The target is tRNA threonylcarbamoyladenosine biosynthesis protein TsaE, from Bacteroidota.

Target sequence: MKIIINDVNRIHEAARRFVDHMDNRKVFAFYGTMGAGKTTFIKAVCETLGVEDVITSPTFAIVNEYRTKATQQPIYHFDFYRIKKLEEVYDMGYEDYFYSGALCFLEWPELVDDILPADAVKVSIAEQADGTRMLEY

Starting binder sequence: SLYRRAVIRLLRFPRYLLRQSAYILEEFGPNEEGFAEVERFVNSPVNQRRMQRLQRRVREARRGEHGHHQ

Modelled complex:
């Protein structure tokens, strides 16, 4: 699946396409360099799903929890950027989130790649030569 | 060993809280700001819900192995 983000003003159009093609998949791991637009896109996806919470990268907390207005279903937003040891992820009890049936959006998943669920979706986001951003999964 | 595994999971969570709190203090300093950030982190809804789930699982595992034997 390829989704092109032509500019920031059209990010919610891309988020709509992403949401429409999530099917029954729950864990989405976002790969890309610093500044590729991962947090901005995850925010747009959550807003499209009806999250009204303030959406920011979790940082030291590793995980934030959001709730949709309509269903009060949890959405978990992970940021593994500051993780120093995999033990931190084990100690937080990651399995209770990844296997919960709730949507999980993961930034910087490289350290946890080997513990992702088998059905986790690996999403790459990169800036293209023409300055647009492309999501691919 | 179901009960023992549930207790170990419950006890790992305070280790996580302690480790991440130390990282927060390294970032913000051991001062009013840093301690406020730690308090907000420890008391966050996601961490409170996680602790409650772990405690419930220990109680359920105990009842399954020990609950009716005095």
């Amino acid at each position: 699946m390829k989704i092109i983000i032509n500019d920031v003003n059209r990010i919610h159009e891309a988020a709509r396409r992403f949401v429409d093609h999530m099917d029954n998949r729950k864990v989405f791991a976002f790969y890309g360099t610093m500044g590729a637009g991962k947090t901005t896109f995850i925010k747009a996806v959550c807003e499209t799903l009806g999250v009204e919470d303030v959406i920011t990268s979790p940082t030291f907390a590793i995980v934030n929890e959001y709730r949709t207005k309509a269903t009060q279903q949890p959405i978990y937003h992970f940021d593994f950027y500051r993780i120093k040891k995999l033990e931190e992820v084990y100690d937080m009890g990651y399995e209770d989130y990844f296997y919960s049936g709730a949507l999980c959006f993961l930034e910087w998943p490289e350290l946890v790649d080997d513990i992702l669920p088998a059905d986790a979706v690996k999403v790459s986001i990169a800036e293209q030569a023409d300055g647009t951003r492309m999501l691919e999964y | 060993s179901l009960y023992r595994r549930a207790v170990i999971r419950l006890l790992r969570f305070p280790r996580y809280l302690l480790r991440q709190s130390a990282y927060i203090l390294e970032e913000f300093g051991p001062n009013e700001e840093g301690f406020a950030e730690v308090e907000r982190f420890v008391n966050s809804p996601v961490n409170q819900r996680r602790m409650q789930r772990l405690q419930r699982r220990v109680r359920e595992a105990r009842r399954g192995e020990h609950g009716h034997h005095q």

Every structure and outcome described here comes from a model's prediction, and none from an experiment.

The first step combines R9Y, Y23E, I24M and R50W, and predicted affinity is neither clearly gained nor lost. In the binder's first helix, Tyr9 reaches the target's Asp91, Met24 touches the target's Phe60 as Ile24 did, and Glu23 trades tyrosine's contacts for a salt bridge with the target's Arg82. In the third helix, Trp50 gives up arginine's salt bridge to the target's Asp96 and lies against Glu88, Asp91 and Met92. The whole binder shifts, so gains and losses may be cancelling. The starting design stays.

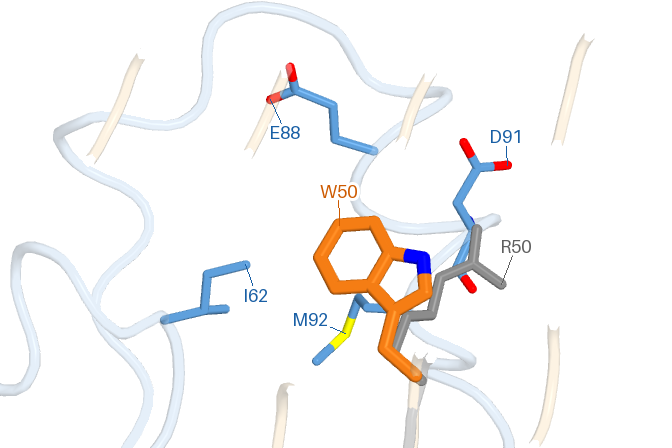
R50W near the target's Ile62, Glu88, Asp91 and Met92, with the old binder laid onto the new pose, the old side chain gray, the new one orange and target residues blue. Here and below, any dashes link polar atoms that lie close in one sampled model; a bond that most other predictions lack is treated as absent in the text.

The next step, V46W, is a probable improvement in modelled binding. Val46, in the binder's third helix, touches the target's Glu65 and Tyr97, while the larger tryptophan keeps only Glu65. Elsewhere, the binder's Arg9, Arg15 and Tyr16 gain contacts and its Glu26 loses a salt bridge to the target's Lys84. Any benefit may come from this resettling, since the local contacts do not explain it. This becomes the best design so far.

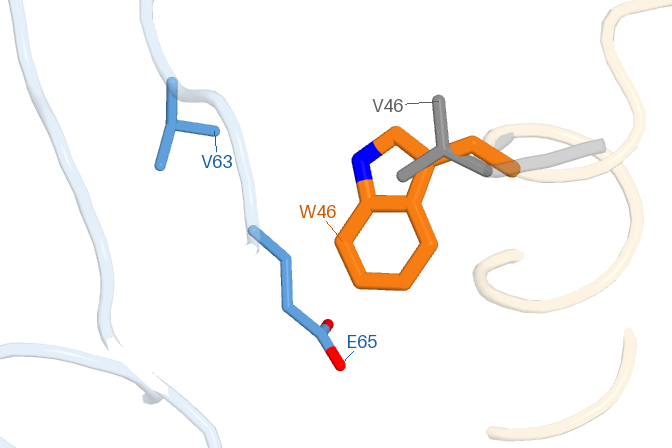
V46W beside the target's Val63 and Glu65, with the old binder laid onto the new pose.

R19A is predicted to reduce affinity. Arg19, in the binder's first helix, rests against the target's Glu88 and forms a salt bridge with Asp91. Alanine has neither the reach nor the charge to do this and makes no lasting contact. A long, positive side chain seems well suited to this acidic target helix, and Arg19 stays.

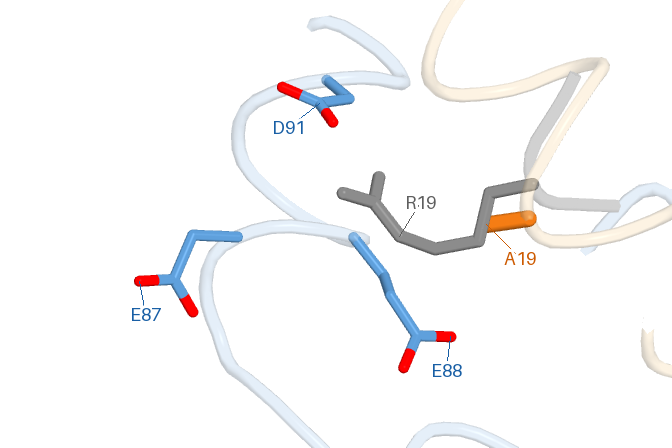
R19A facing the target's Glu87, Glu88 and Asp91.

For Y23F, the computed call is worse. The binder's Tyr23, a turn further along the same helix, lies against the target's Phe60 and Glu88 and hydrogen-bonds to Glu88. Phenylalanine preserves the packing but lacks the hydroxyl, so the hydrogen bond disappears. That bond probably matters here, and tyrosine is kept.

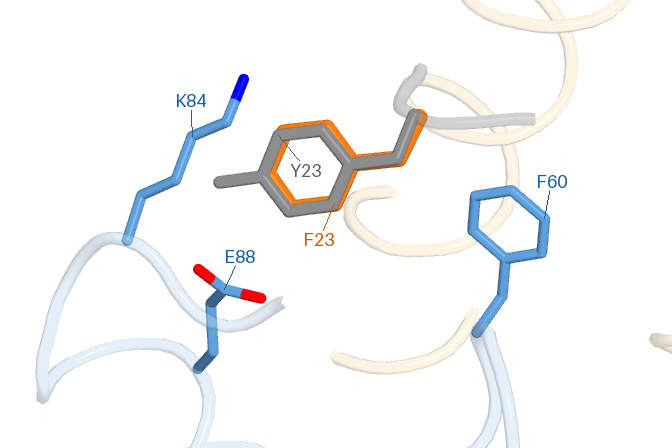
Y23F among the target's Phe60, Lys84 and Glu88.

R50Q in the binder strengthens predicted binding to the target. In the best design so far, Arg50 hydrogen-bonds to the target's Tyr97 and the backbone of Met92, whereas Gln50 only grazes Tyr97. That alone would suggest a loss, but the binder's Trp46 now reaches the target's Val63, and its Arg53 forms a salt bridge with the target's Asp96. The smaller side chain may let the third helix settle differently. Gln50 is carried forward along with Trp46.

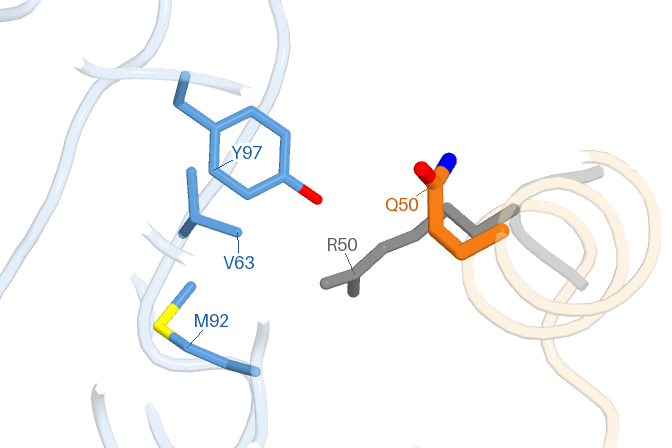
R50Q near the target's Val63, Met92 and Tyr97.

As a result of Y23R, predicted affinity is lost. The binder's Arg23 still touches the target's Phe60 and forms a salt bridge with Glu88, but it gives up the packing that tyrosine now has against Lys84 and Glu88. Salt bridges from the binder's Arg19 and Arg53 also go. A complementary charge apparently cannot replace the fit of the ring, and the mutation is dropped.

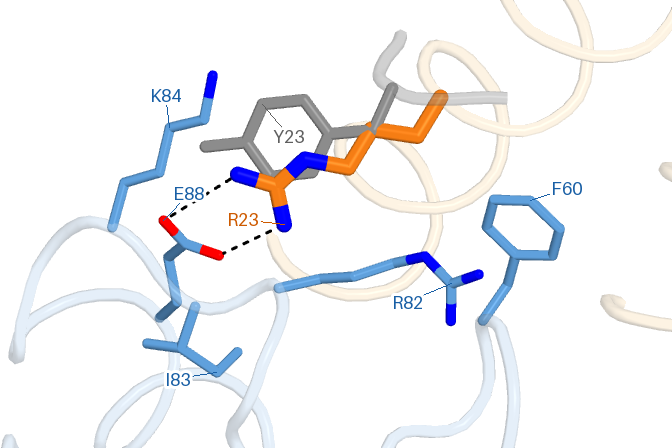
Y23R with the target's Phe60, Arg82, Ile83, Lys84 and Glu88.

Taken together, R12Q, E27K, R49L and Q50R are a probable large impairment to modelled binding. The binder can no longer be placed reliably on the target, so only the old contacts can be read. R12Q removes the charge paired with the target's Asp91, and E27K puts a positive charge where glutamate paired with the target's Arg82. R49L replaces a residue that only skims the target's Glu65, and Q50R undoes an earlier gain. No single mutation can be blamed, and none is kept.

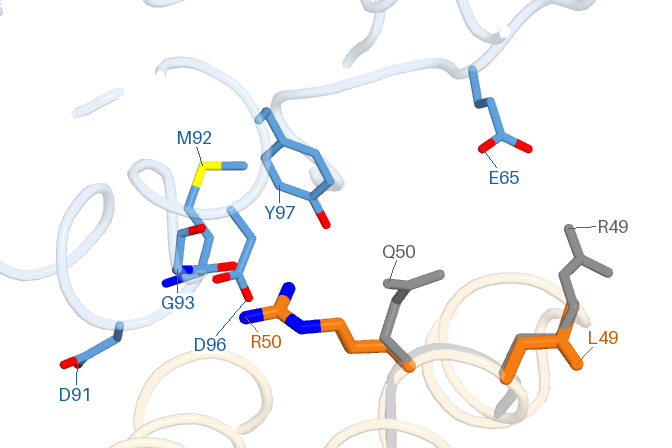
Q50R and R49L near the target's Glu65, Met92, Asp96 and Tyr97, with the variant laid onto the earlier design's pose.

Y3L is predicted to be roughly neutral for affinity. Position 3 lies near the start of the binder's first helix, where neither tyrosine nor leucine makes lasting contact with the target. The interface has little reason to prefer either, and the best design so far is unchanged.

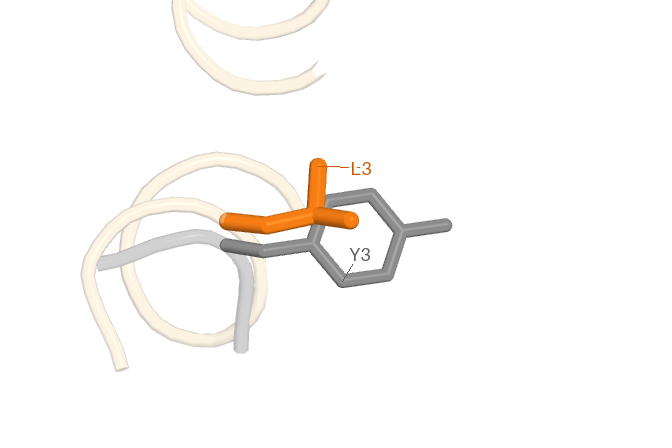
Y3L, with no target residue close enough to be drawn.

For Y23L, the prediction is far worse. The binder's Leu23 keeps the hydrophobic contact with the target's Phe60 but loses Lys84 and Glu88, including the hydrogen bond. Nearby, the binder's Arg19 and Glu27 lose salt bridges to the target's Glu87 and Arg82. Leucine has neither a flat ring nor a polar tip, which may explain why it fares worse than phenylalanine did. Tyr23 stays.

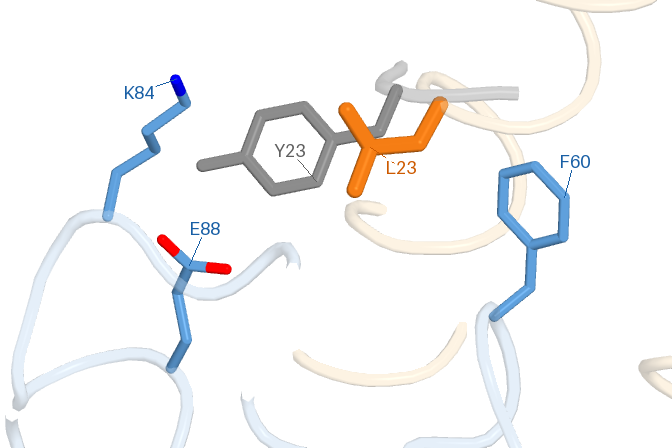
Y23L beside the target's Phe60, Lys84 and Glu88.

Y23H in the binder weakens predicted binding. Histidine touches the target's Phe60, Lys84 and Glu88 and hydrogen-bonds to Glu88, just as tyrosine does, so the contacts do not account for the loss. Its smaller ring may fill the site less well, a reminder that touching the same residues need not mean fitting equally well. The mutation is set aside.

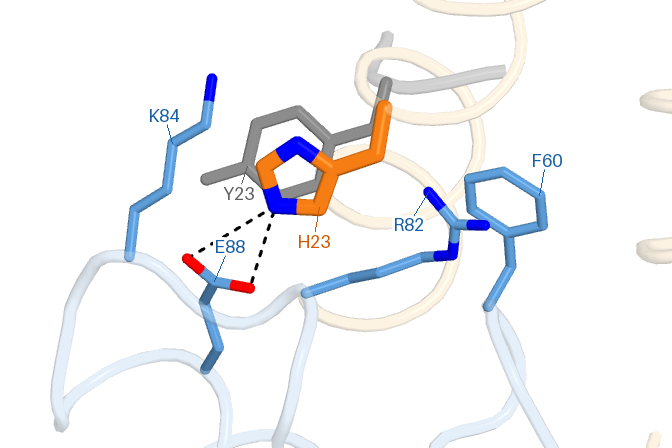
Y23H among the target's Phe60, Arg82, Lys84 and Glu88.

With Q20R, a great deal of predicted affinity is lost. Gln20, in the binder's first helix, hydrogen-bonds to the backbone of the target's Phe60. Arginine instead touches the target's Ile62, hydrogen-bonds to the backbone of Arg82 and forms a salt bridge with Glu88. These look attractive, but the binder's Tyr23 loses both its contact with Phe60 and its hydrogen bond to Glu88. The arginine seems to compete with its own neighbour, and Gln20 is retained.

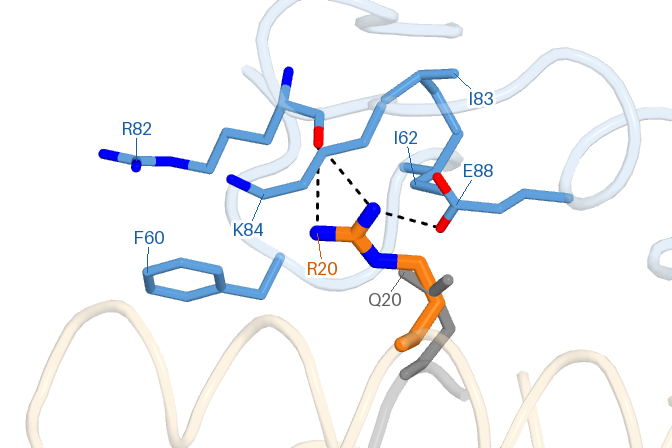
Q20R with the target's Phe60, Ile62, Arg82 and Glu88.

The step combining R12E, F13M, Y16R and E26R is a probable large impairment to computed binding, and it leaves no dependable placement on the target. All of these sit in the binder's first helix. R12E and E26R reverse charges that paired with the target's Asp91 and Lys84, respectively. Y16R removes a ring nestled among the target's Ala61, Ile62, Asp91 and Met92, while F13M alters only a glancing contact with Asp91. Repulsion and lost packing are both plausible causes, but they cannot be separated. The set is discarded.

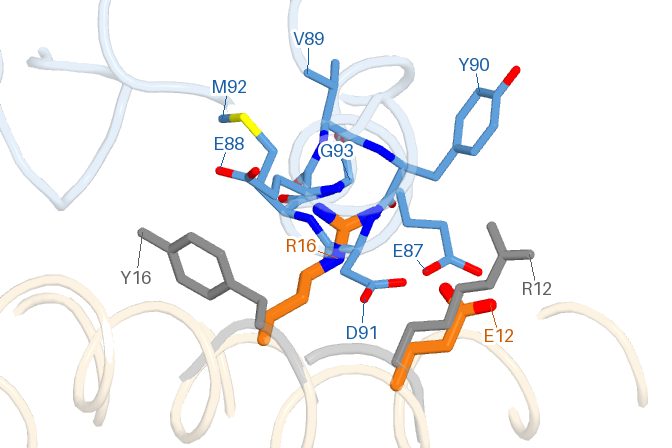
Y16R and R12E near the target's Glu88, Tyr90, Asp91 and Met92, with the variant laid onto the earlier design's pose.

R9Y, Y16Q, R19I and R57K together are predicted to reduce affinity sharply, again with no trustworthy bound position. The binder loses its Tyr16 ring, the charge of Arg19 that paired with the target's Glu87 and Asp91, and the charge of Arg9 that paired with Asp96. Lys57 could in principle still pair with the target's Asp96, as Arg57 did. The result fits the earlier cost of removing Arg19, though it isolates nothing. The best design so far stands.

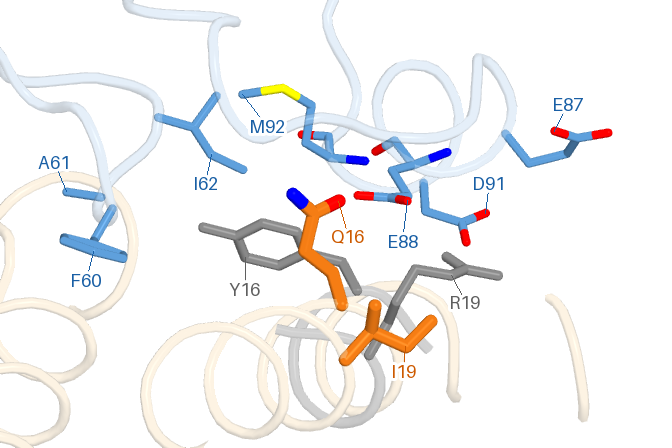
Y16Q and R19I near the target's Ala61, Ile62, Glu87, Asp91 and Met92.

For F28M, the computed call is worse. Phe28, at the end of the binder's first helix, leans against the target's Phe60, and methionine makes no lasting contact in its place. New contacts from the binder's Arg9 and Arg19 do not make up the difference. A rigid aromatic ring probably covers Phe60 better than a flexible chain does, and Phe28 stays.

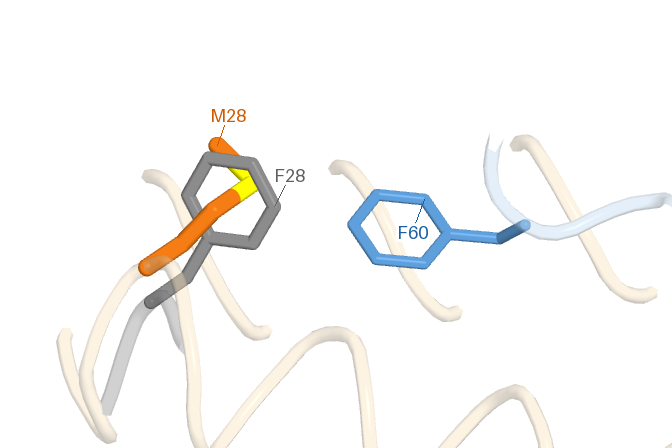
F28M next to the target's Phe60.

Q20K in the binder weakens predicted binding. Lysine exchanges glutamine's hydrogen bond to the target's Phe60 backbone for packing against Phe60 and a salt bridge with Glu88. As with arginine here, the binder's Tyr23 loses its contact with Phe60 and its hydrogen bond to Glu88. The repeated pattern suggests that a long, positive side chain at position 20 displaces a more valuable interaction. Lysine is not kept.

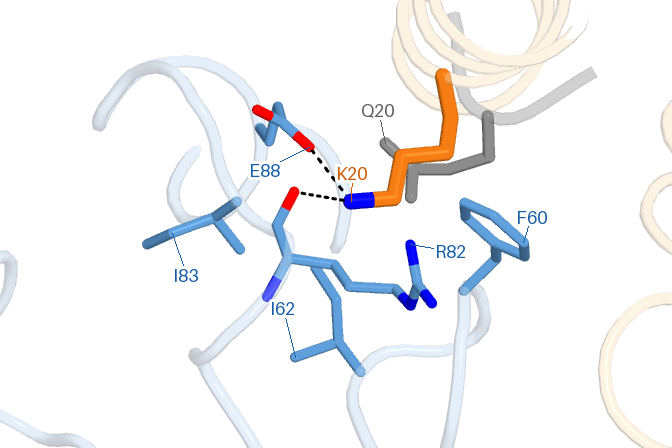
Q20K with the target's Phe60, Ile62, Arg82 and Glu88.

As a result of W46V, predicted affinity is gained. The binder's Trp46 touches the target's Val63, Glu65 and Tyr97, and valine keeps these while adding Tyr76. The binder's Phe13 also reaches the target's Met92, and its Gln20 moves from the target's Phe60 backbone to Ile62. This reverses an earlier successful mutation, but position 50 then held arginine and now holds glutamine, so the preferred size at 46 may depend on its neighbour. Val46 with Gln50 becomes the best design so far.

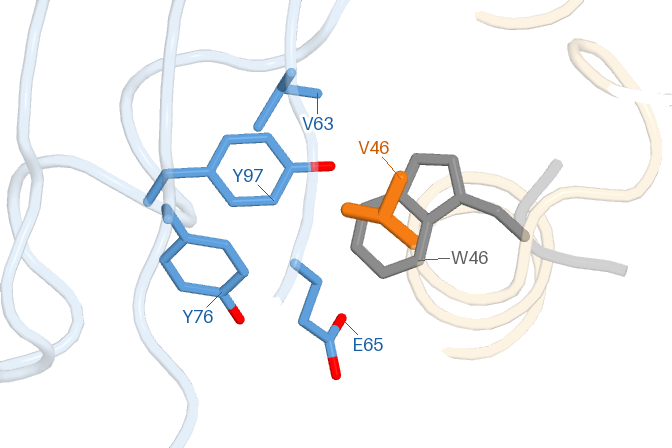
W46V against the target's Val63, Glu65, Tyr76 and Tyr97.

Q50N is a probable large impairment to modelled binding. With Val46 in place, the binder's Gln50 hydrogen-bonds to the target's Met92 backbone and to Asp96, against which it also rests. Asparagine carries the same amide on a chain one carbon shorter, and it only brushes Met92, Asp96 and Tyr97. The binder's Arg53 loses its contact with Asp96 too. The amide apparently needs glutamine's reach, and Gln50 stays.

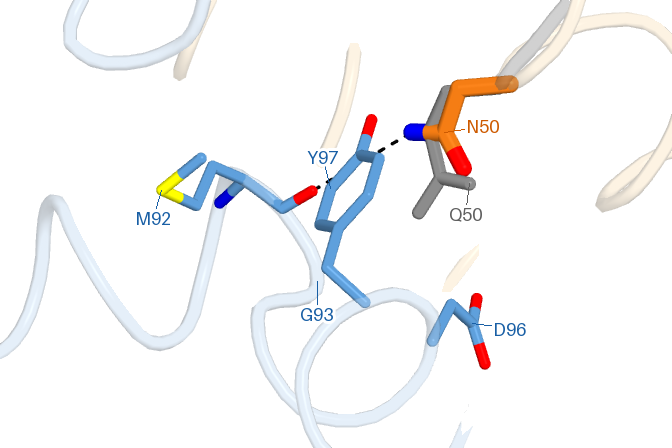
Q50N near the target's Met92, Gly93, Asp96 and Tyr97.

R9L, P14I, S21A and H69N together are predicted to enhance affinity. None of the new binder residues makes lasting contact with the target, and R9L even gives up a salt bridge to the target's Asp96, so the contacts do not explain the gain. Replacing proline and serine with more helix-friendly residues may steady the first helix, while position 69 lies at the binder's far end. No one mutation can be credited, and all are carried forward.

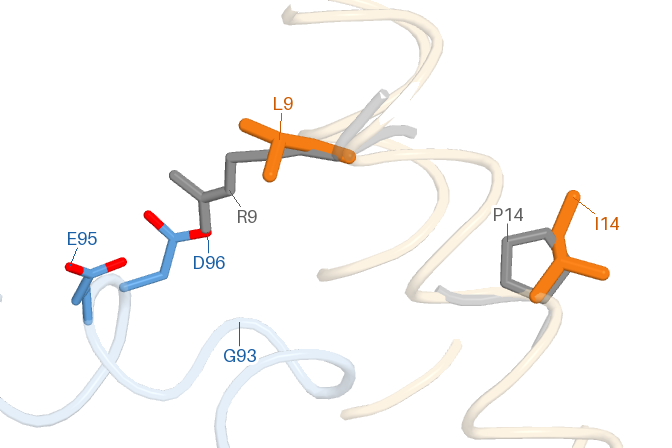
R9L and P14I, with the target's Gly93, Glu95 and Asp96.

That step gives the best design overall, which has a confidently modelled interface and is predicted to bind far better than the start. It carries R9L, P14I, S21A, R50Q and H69N, with position 46 back at valine.

Final binder sequence: SLYRRAVILLLRFIRYLLRQAAYILEEFGPNEEGFAEVERFVNSPVNQRQMQRLQRRVREARRGEHGHNQ

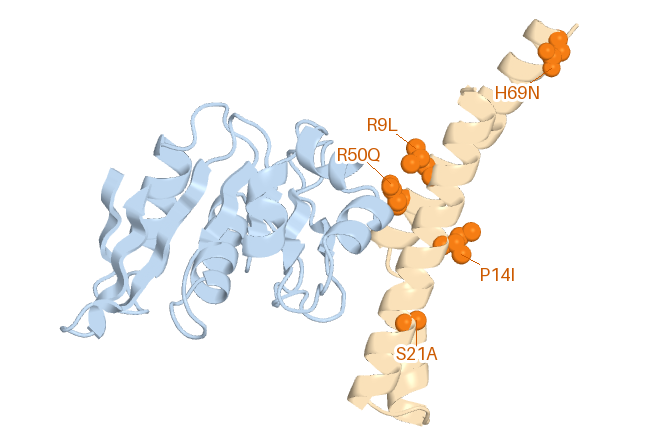
The whole final complex, with the target pale blue, the binder pale orange and the side chains that differ from the start as orange spheres.

Against this target, the predictions favor a first helix that presents positive charge to Glu87, Glu88 and Asp91. The binder's Arg19 is the directly tested case, with Arg12 and Arg15 alongside it. They also favor aromatic residues: the binder's Tyr23 combines a ring with a hydrogen bond to the target's Glu88, and Phe28 covers the target's Phe60. The binder's Tyr16 lies against the target's Asp91 and Met92, though it was never changed alone. Position 20 does best with neutral glutamine, which leaves Tyr23 undisturbed.

In the binder's third helix, the favored pairing is compact Val46, against the target's Val63, Glu65, Tyr76 and Tyr97, with Gln50, long enough to hydrogen-bond to Met92 and Asp96. The binder's Arg49 and Arg57 add salt bridges to the target's Glu65 and Asp96. The predictions argue against long, positive side chains at binder position 20, replacing Tyr23 or Phe28 on their own, shortening Arg19 or Gln50, and removing or reversing several paired charges at once.